Engineer: An isoleucine on a target helix, met by both CDR2 and CDR3 of our nanobody, marks this site. The target is a bacterial AlpA family phage regulatory protein: MSKANCIPETGLVRLDRIVGPNGLVPVSKSSWWAGIKTGRFPKPVKLGPRTTAWRIEDIRVLIERGAP

The starting nanobody is: DVQLVESGGGLVQAGGSLRVSCAASGRTSSLYSMGWFRQAPGKEREFVAAILLTTGSTYYADSVKGRFTISRDSAKNTVYLQMNSLKPEDTAVYYCAANTRRRFFGIRDAENYAYWGQGTQVTVSS

The two are predicted to dock like this:
């Protein structure tokens, strides 16, 4: 029913904006995925079969509060 | 190796505006974020606002959202805090702080910041 994927500004961000050289979180890609497995970093949402993103709100909470 | 110098504090009437600045010098390429904390007499230092130097993403304490704006001038390694609609409760010493890539998370926690300015007084009269 929803056409939400046609609405801009969903608040989603792809991996290269999170952990790249000028990304939001200064960790390696491998550390990022390892932290997801252990629960330190937020789990992604799947937008399609090979398309993975994160809610920007979850990334912002991580940056504000930190991970243990 | 990084020095932070605040300026722009002063006395202002309630409802007024003030802009404070923080200039960073030294080995600033290692910095991840810069931000502002404030401390009123008899109270603990509290988070005000922060900006990521990598992306320009901004973060605010709930008490200042909509009234304060943090920004930067990347050419001069300077961060600004524009404070509008000031209230007597905003009276405090405002400290600039900076964090490196080695201590990234928890930008609201003062303990995660490696570098601090000496502070600038902001006084809001009723």
């Amino acid at each position: 029913m929803s056409k939400a994927n046609c609405i801009p500004e969903t608040g989603l961000v792809r991996l290269d904006r999170i952990v790249g050289p000028n990304g939001l979180v200064p960790v390696s890609k491998s550390s990022w995925w390892a932290g997801i497995k252990t629960g330190r970093f937020p789990k992604p949402v799947k937008l399609g079969p090979r398309t993975t993103a994160w809610r920007i709100e979850d990334i912002r909470v991580l940056i504000e509060r930190g991970a243990p | 190796d990084v020095q932070l110098v605040e300026s722009g504090g002063g006395l202002v009437q309630a409802g007024g505006s003030l802009r404070v600045s923080c200039a960073a010098s030294g080995r600033t390429s290692s910095l991840y974020s810069m931000g502002w904390f404030r401390q009123a007499p008899g109270k603990e230092r509290e988070f005000v606002a922060a900006i990521l130097l990598t992306t320009g993403s901004t973060y605010y304490a709930d008490s200042v959202k909509g009234r304060f704006t943090i920004s930067r001038d990347s050419a001069k390694n300077t961060v600004y805090l524009q404070m509008n609609s000031l209230k007597p409760e905003d009276t405090a010493v405002y400290y600039c702080a900076a964090n490196t890539r080695r201590r990234f998370f928890g930008i609201r926690d003062a303990e995660n910041y490696a570098y601090w300015g000496q502070g600038t007084q902001v006084t809001v009269s009723s």

Analyst: Numbering runs sequentially along each chain, with no antibody scheme. That isoleucine is the target's Ile63, flanked by helix neighbours Arg60 and Glu64, with loops around Pro26 and Gly66 nearby. All structures and binding effects here are computed, and none has been checked by experiment. Each design is compared with the reference, the best one so far.

Engineer: The binder's Tyr59, in CDR2, lies against the target's Arg60, Ile63 and Glu64. Does Y59R bring about stronger binding?

Analyst: No, predicted binding weakens sharply, and no reliable pose emerges. Arginine probably cannot replace the flat ring against the helix, and it brings positive charge near the target's Arg60.

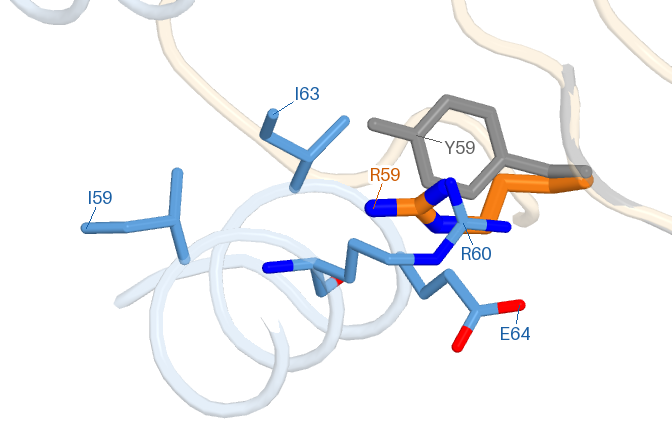
Y59R laid onto the reference pose by target Arg60, Ile63 and Glu64, with the old side chain gray, the new one orange and target residues blue. Throughout, dashed lines are the polar contacts of just the one model drawn; the text goes by what most predictions agree on, which may be fewer bonds.

Engineer: In CDR3, Phe105 touches the target's Gly66, Gly106 makes a backbone hydrogen bond to target Ile63, and Arg108 has a backbone bond and salt bridge to target Glu64. Is it correct that F105G, G106T and R108Y together outperform the reference?

Analyst: Incorrect; the design is predicted to underperform badly, with no convincing placement. A ring, a flexible glycine and a charge pair vanish together, so the blame cannot be divided.

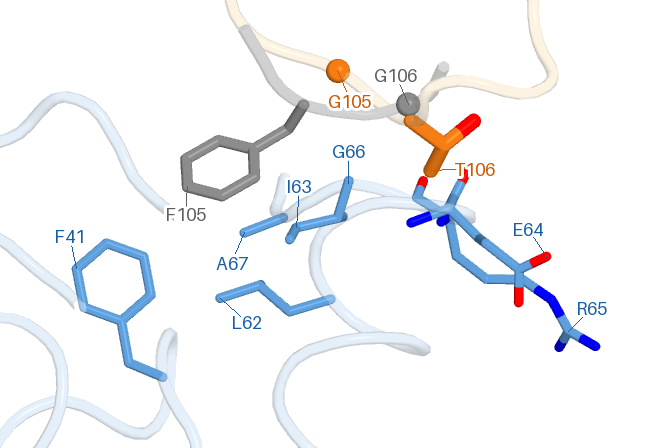
F105G and G106T overlaid on the reference pose, near target Ile63, Glu64 and Gly66.

Engineer: The binder's Ser57 hydrogen-bonds to target Arg60. Its Gly106 and Ile107 bond through the backbone to the target helix, with Ile107 also resting on Ile63. Could S57N, G106A and I107T give a tighter hold?

Analyst: No, a far looser hold is predicted, and the pose is uncertain. Alanine may crowd the backbone pairing and threonine makes a greasy contact more polar, but no mutation is isolated.

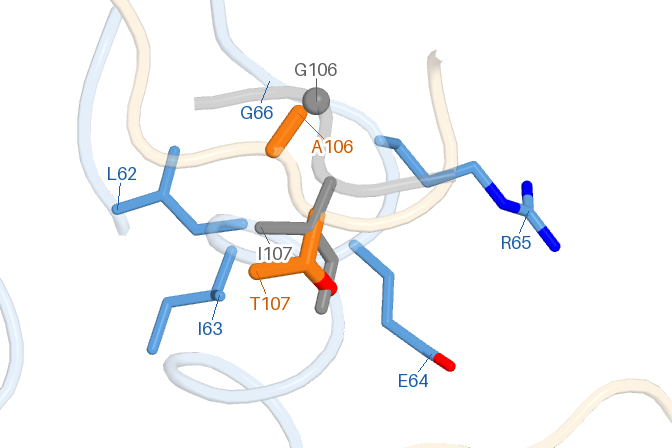
I107T and G106A overlaid on the reference pose, beside target Leu62 to Gly66.

Engineer: Does G106E alone, at the binder glycine bonded to target Ile63, strengthen binding?

Analyst: No, computed binding weakens greatly, without a dependable pose. The loop may run too close to the helix for a side chain, and glutamate adds negative charge near the target's Glu64.

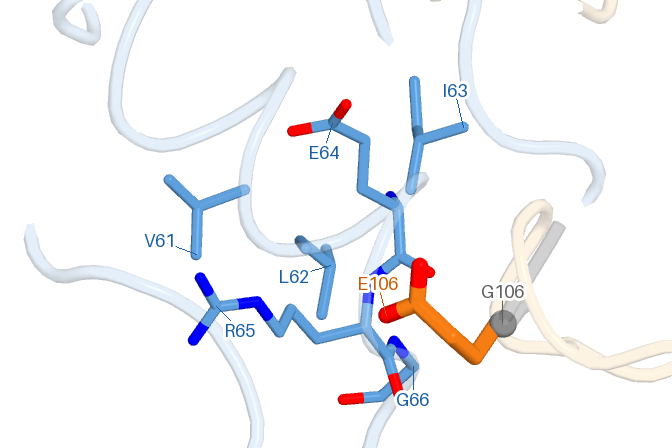
G106E overlaid on the reference pose, beside target Val61 to Gly66.

Engineer: The binder's Thr54 touches target Asn22 and bonds to the Gly23 backbone. Its Arg101 leans on target Pro26, and its Ile107 on target Ile63. Is it correct that T54N, R101N and I107V together outperform the reference?

Analyst: Correct; the design is predicted to outperform it and becomes the reference. Val107 keeps the backbone bonds and rests against both Ile63 and Glu64 of the target. Asn54 only grazes target Pro21, Asn101 only grazes target Pro26, and the binder's Thr55 leaves target Gly23. Valine may fit the helix more snugly, though the credit belongs to the set.

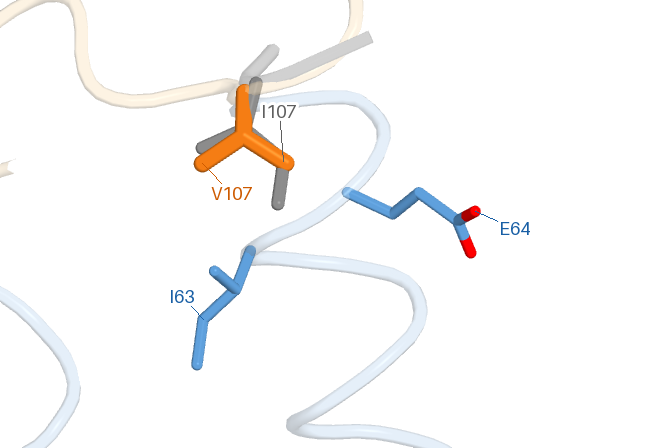
I107V beside target Ile63 and Glu64.

Engineer: Tyr32, in CDR1, hydrogen-bonds to the backbone of target Leu24 and lies against Pro26. Could Y32I tighten the hold?

Analyst: No, the modelled hold is far looser, and no trustworthy pose remains. Isoleucine has neither a hydroxyl for that bond nor an aromatic face for the proline, which likely explains the loss.

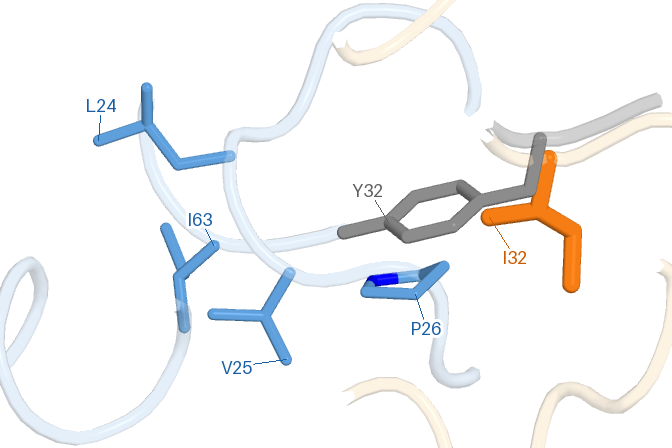
Y32I near target Leu24, Val25, Pro26 and Ile63.

Engineer: The binder's Asp109, in CDR3, just brushes target Arg65. Does D109P bring about stronger binding?

Analyst: Yes, much stronger binding is predicted, and this becomes the reference. Pro109 only skims the target's Glu64 and Arg65, so contacts hardly explain the gain. Proline restricts the backbone and may hold the adjoining binder residues in a shape that suits the helix.

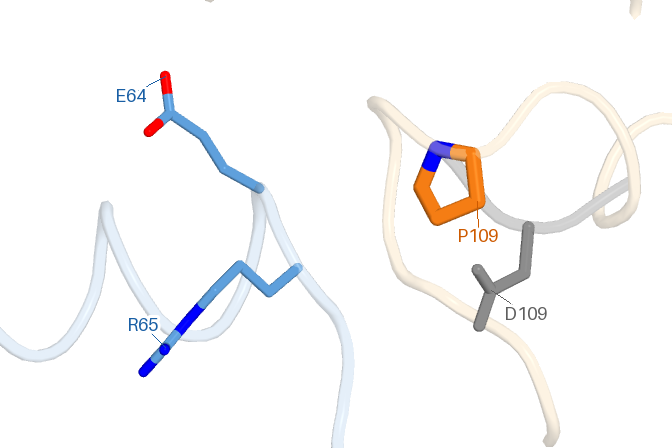
D109P beside target Glu64 and Arg65.

Engineer: The binder's Gly106 now sits in light contact with target Ile63 through Gly66. Is it correct that G106S outperforms the reference?

Analyst: Incorrect; it underperforms by a wide predicted margin. Ser106 presses on target Arg65, the binder's Arg108 comes close to that like charge, and its Phe105 loses target Ile63, Gly66 and Ala67. Even a small side chain seems to displace the loop.

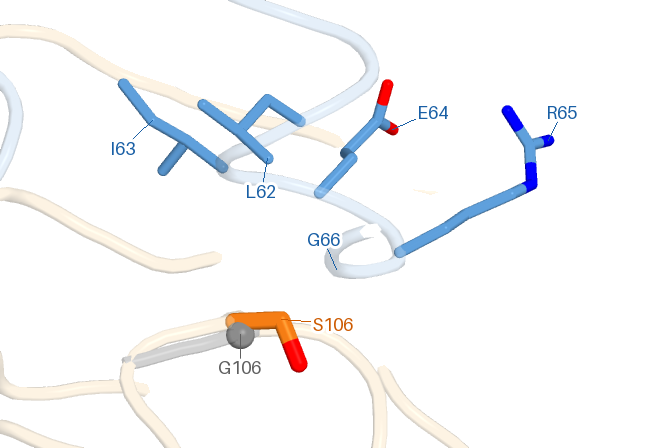
G106S beside target Leu62 to Gly66.

Engineer: Gly56, in CDR2, faintly touches the target's Asn5 and Cys6. Could G56D give a tighter hold?

Analyst: No, the predicted hold stays similar, and the reference keeps glycine. Asp56 makes no lasting target contact, which suggests a peripheral position.

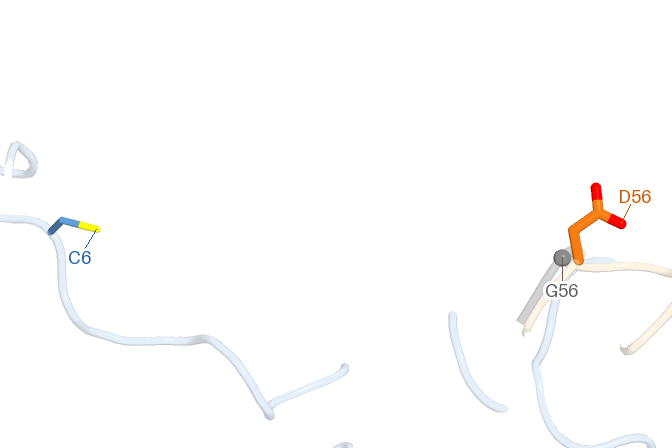
G56D near target Cys6.

Engineer: The binder's Tyr59 still covers target Arg60, Ile63 and Glu64. Does Y59R strengthen binding in the present reference?

Analyst: No, predicted binding again falls steeply, with no settled pose. The CDR3 mutations apparently do not make the ring dispensable.

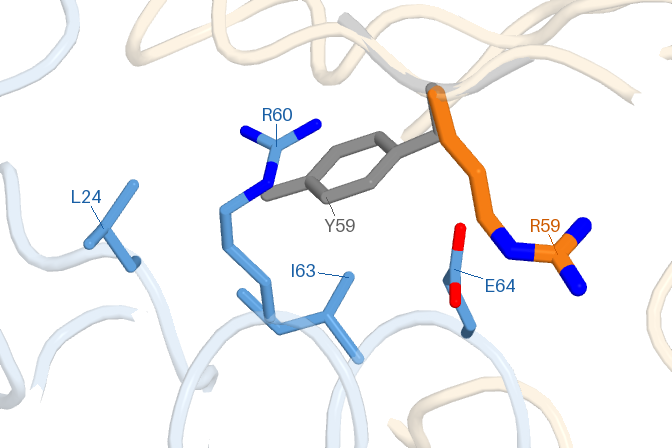
Y59R overlaid on the reference pose, near target Leu24, Arg60, Ile63 and Glu64.

Engineer: Is it correct that Y59E, the opposite charge against those same helix residues, outperforms the reference?

Analyst: Incorrect; it is predicted to fall far short and cannot be placed reliably. Since both charges fare poorly, the likely cause is losing tyrosine's broad surface against the target's Ile63 and its neighbours.

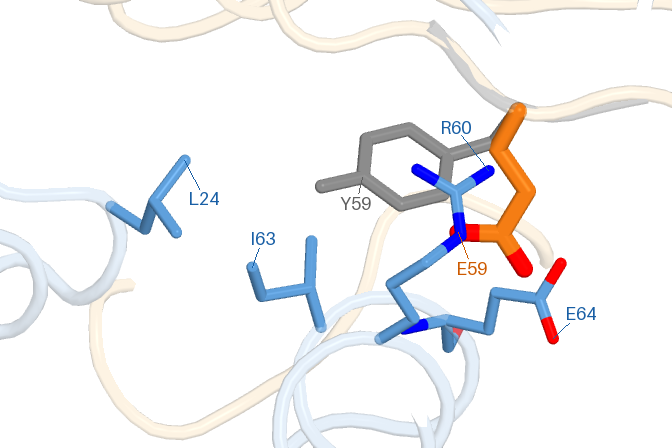
Y59E overlaid on the reference pose, near target Leu24, Arg60, Ile63 and Glu64.

Engineer: The binder's Leu52 touches target Leu24 and Ile63, and its Thr55 touches Leu24. Its Phe105 now nestles among target Val25, Pro26, Leu62, Ile63, Gly66 and Ala67. Could L52G, T55R and F105Q tighten the hold?

Analyst: No, a much looser hold is expected, and the pose is unresolved. Together they strip hydrophobic surface from a largely nonpolar patch, a plausible cause, though their separate shares are unknown.

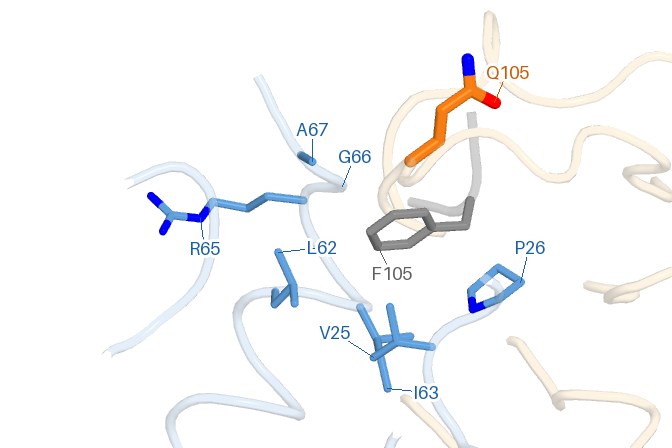
F105Q overlaid on the reference pose, among target Val25, Pro26, Leu62, Ile63 and Ala67.

Engineer: Arg102, in CDR3, rests on target Pro26. Does R102E bring about stronger binding?

Analyst: No; predicted binding about matches the reference, so arginine stays. Glu102 only grazes the proline. Neither that contact nor the sign of the charge seems to matter much.

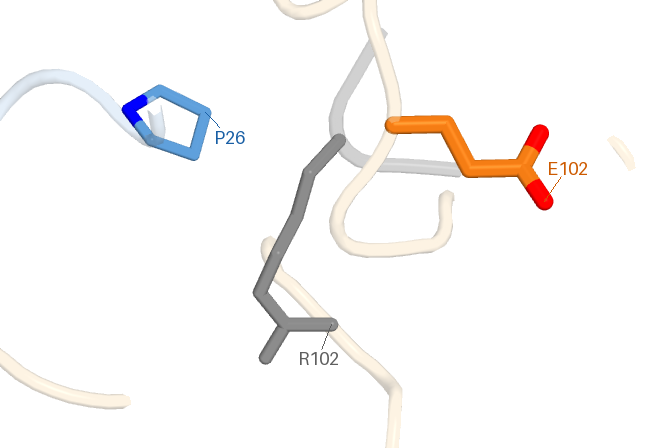
R102E beside target Pro26.

Engineer: Is it correct that F105S alone, removing the binder's ring from between the target's Pro26 loop and Ile63 helix, outperforms the reference?

Analyst: Incorrect; it underperforms in the prediction. Ser105 keeps only slight contact with target Ile63 and Gly66. The binder's Phe104 moves onto target Val25, Pro26 and Leu62, while its Arg102 leaves Pro26. The neighbouring ring may partly fill the vacancy and soften the loss.

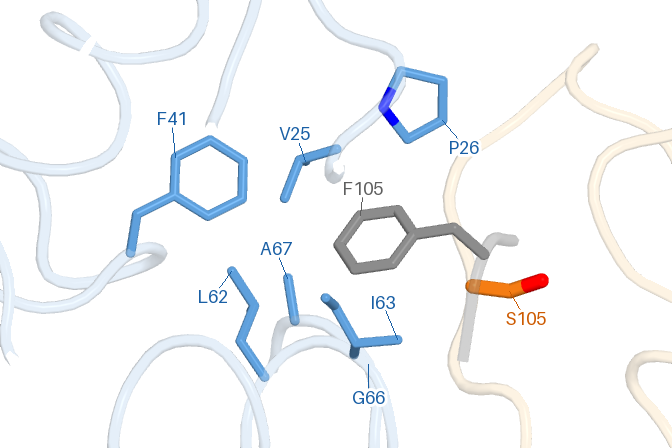
F105S among target Val25, Pro26, Phe41, Leu62, Ile63 and Ala67.

Engineer: In the reference, the binder's Phe104 has no consistent target contact. Could F104D give a tighter hold?

Analyst: Yes, a tighter hold is predicted, making this the reference. Asp104 lies along the target's Gly66, Ala67 and Pro68 and hydrogen-bonds to the Ala67 backbone, although the binder's Arg102 leaves target Pro26. An idle ring seems to give way to a short polar group suited to exposed backbone.

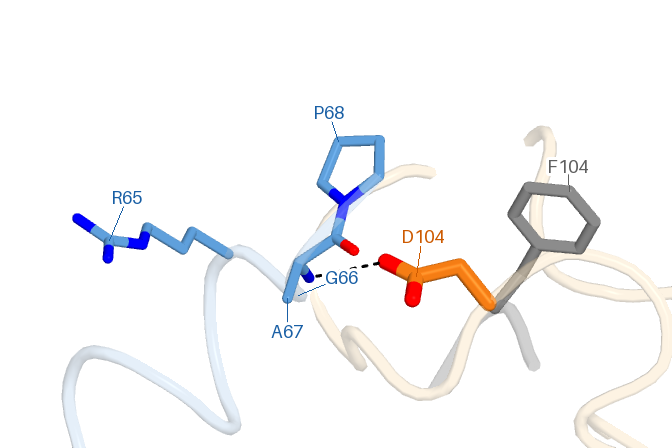
F104D beside target Arg65, Gly66, Ala67 and Pro68.

Engineer: The binder's Gly106 still skims target Ile63 through Gly66. Does G106M strengthen binding?

Analyst: No, computed binding weakens markedly. Met106 settles against target Arg65 and Gly66, but the binder's Asp104 loses target Gly66 and its bond to Ala67, and its Tyr59 loses target Glu64. As with serine, a side chain here appears to gain contact by dislodging others.

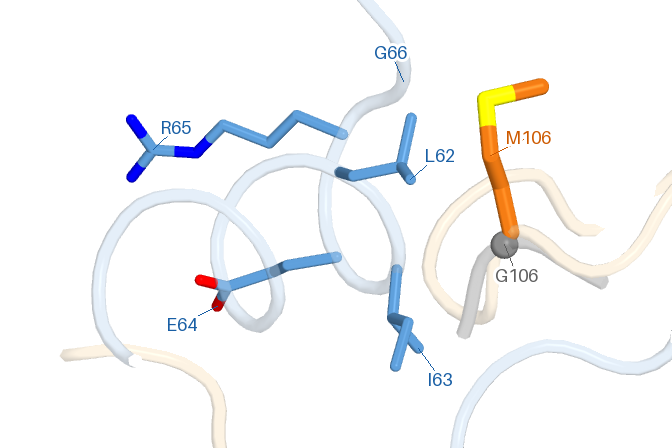
G106M beside target Leu62 to Gly66.

Engineer: The binder's Pro109 lightly touches target Glu64 and Arg65. Is it correct that P109I outperforms the reference?

Analyst: Incorrect; the prediction puts it far behind. Ile109 still brushes target Arg65, but the binder's Asp104 loses target Gly66 and Ala67, hydrogen bond included. That distant effect fits the idea that proline shapes the loop, as neither aspartate nor isoleucine would.

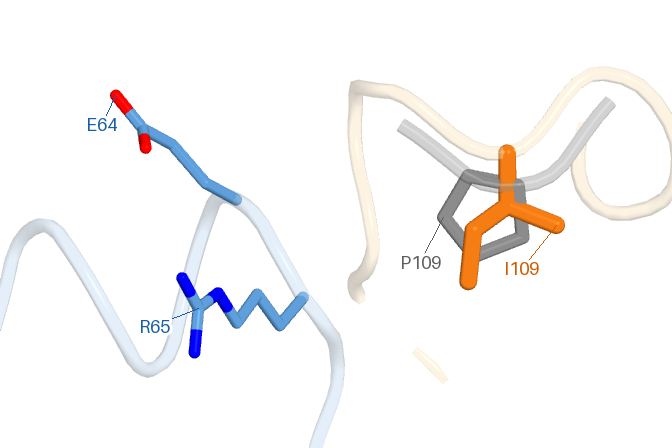
P109I beside target Glu64 and Arg65.

Engineer: The binder's Asn101 grazes target Pro26, its Asp104 bonds to target Ala67, and its Phe105 spans the target's hydrophobic patch, now including Phe41. Could N101M, D104E and F105L tighten the hold?

Analyst: No, the predicted hold is much looser. Met101 rests on target Pro26 and the binder's Asn54 bonds to the backbone of target Gly23, but Glu104 finds no stable partner. Leu105 retains target Val25, Pro26, Phe41 and Leu62 while losing Ile63, Gly66 and Ala67. Glutamate may be too long and leucine too small, though neither is isolated.

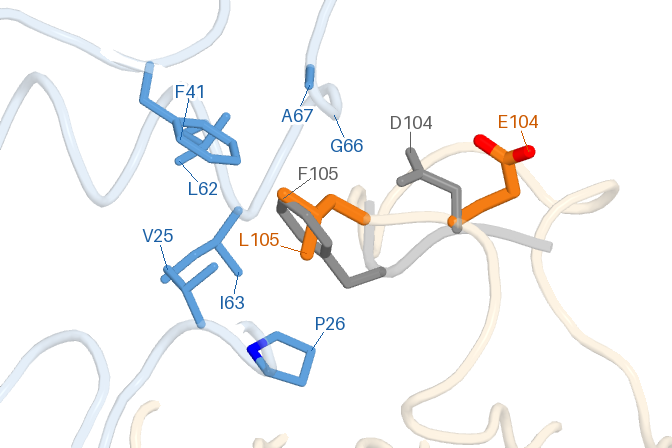
F105L and D104E near target Val25, Pro26, Phe41, Leu62, Ile63 and Ala67.

Engineer: The binder's Asn101 and Gly106 lightly touch target Pro26 and the helix end respectively, and its Arg108 pairs with target Glu64. Do N101D, G106Y and R108G bring about stronger binding?

Analyst: No, predicted binding weakens drastically, and no credible pose is found. Tyrosine probably crowds position 106 and glycine cannot form the salt bridge, but their effects are entangled with N101D.

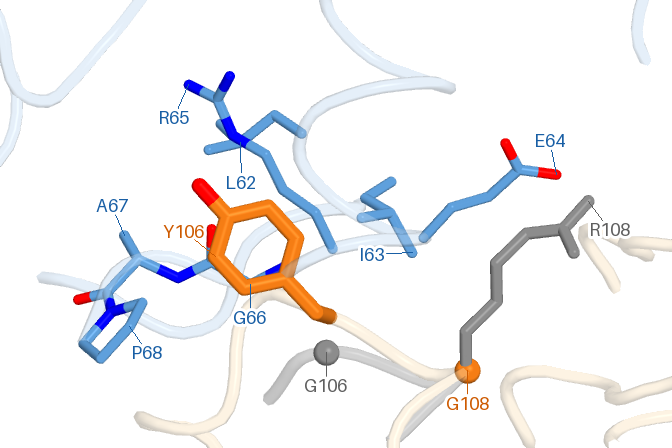
G106Y and R108G overlaid on the reference pose, beside target Leu62 to Pro68.

Engineer: Which design comes out best overall?

Analyst: The one carrying T54N, R101N, F104D, I107V and D109P. It is predicted to bind far better than the start, and its interface is modelled with confidence: DVQLVESGGGLVQAGGSLRVSCAASGRTSSLYSMGWFRQAPGKEREFVAAILLNTGSTYYADSVKGRFTISRDSAKNTVYLQMNSLKPEDTAVYYCAANTNRRDFGVRPAENYAYWGQGTQVTVSS

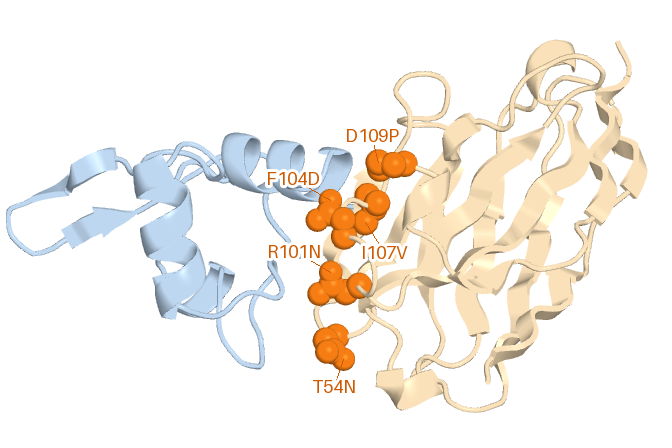
The whole final complex, with the target pale blue, the binder pale orange and side chains that differ from the start as orange spheres.

Engineer: What does this target want from a binder?

Analyst: The predictions favor aromatic side chains over its nonpolar surface: Tyr59 along the target's Arg60, Ile63 and Glu64, Tyr32 against target Pro26 with a bond to the Leu24 backbone, and Phe105 filling the patch between loop and helix. The binder's Leu52 and Thr55 cover target Leu24, though neither is tested alone.

They also favor a CDR3 that hugs the helix end. That means a short aspartate at 104 for the backbone of target Ala67, glycine at 106, and proline at 109, probably for shape. Between them, Val107 and Arg108 make backbone bonds to the helix, and Arg108 salt-bridges target Glu64, though those positions change only alongside others. Binder positions 56 and 102 accept an acidic residue without predicted benefit. What to avoid is a side chain at 106, a charged replacement for Tyr59, giving up the rings at 32 or 105, and removing Pro109.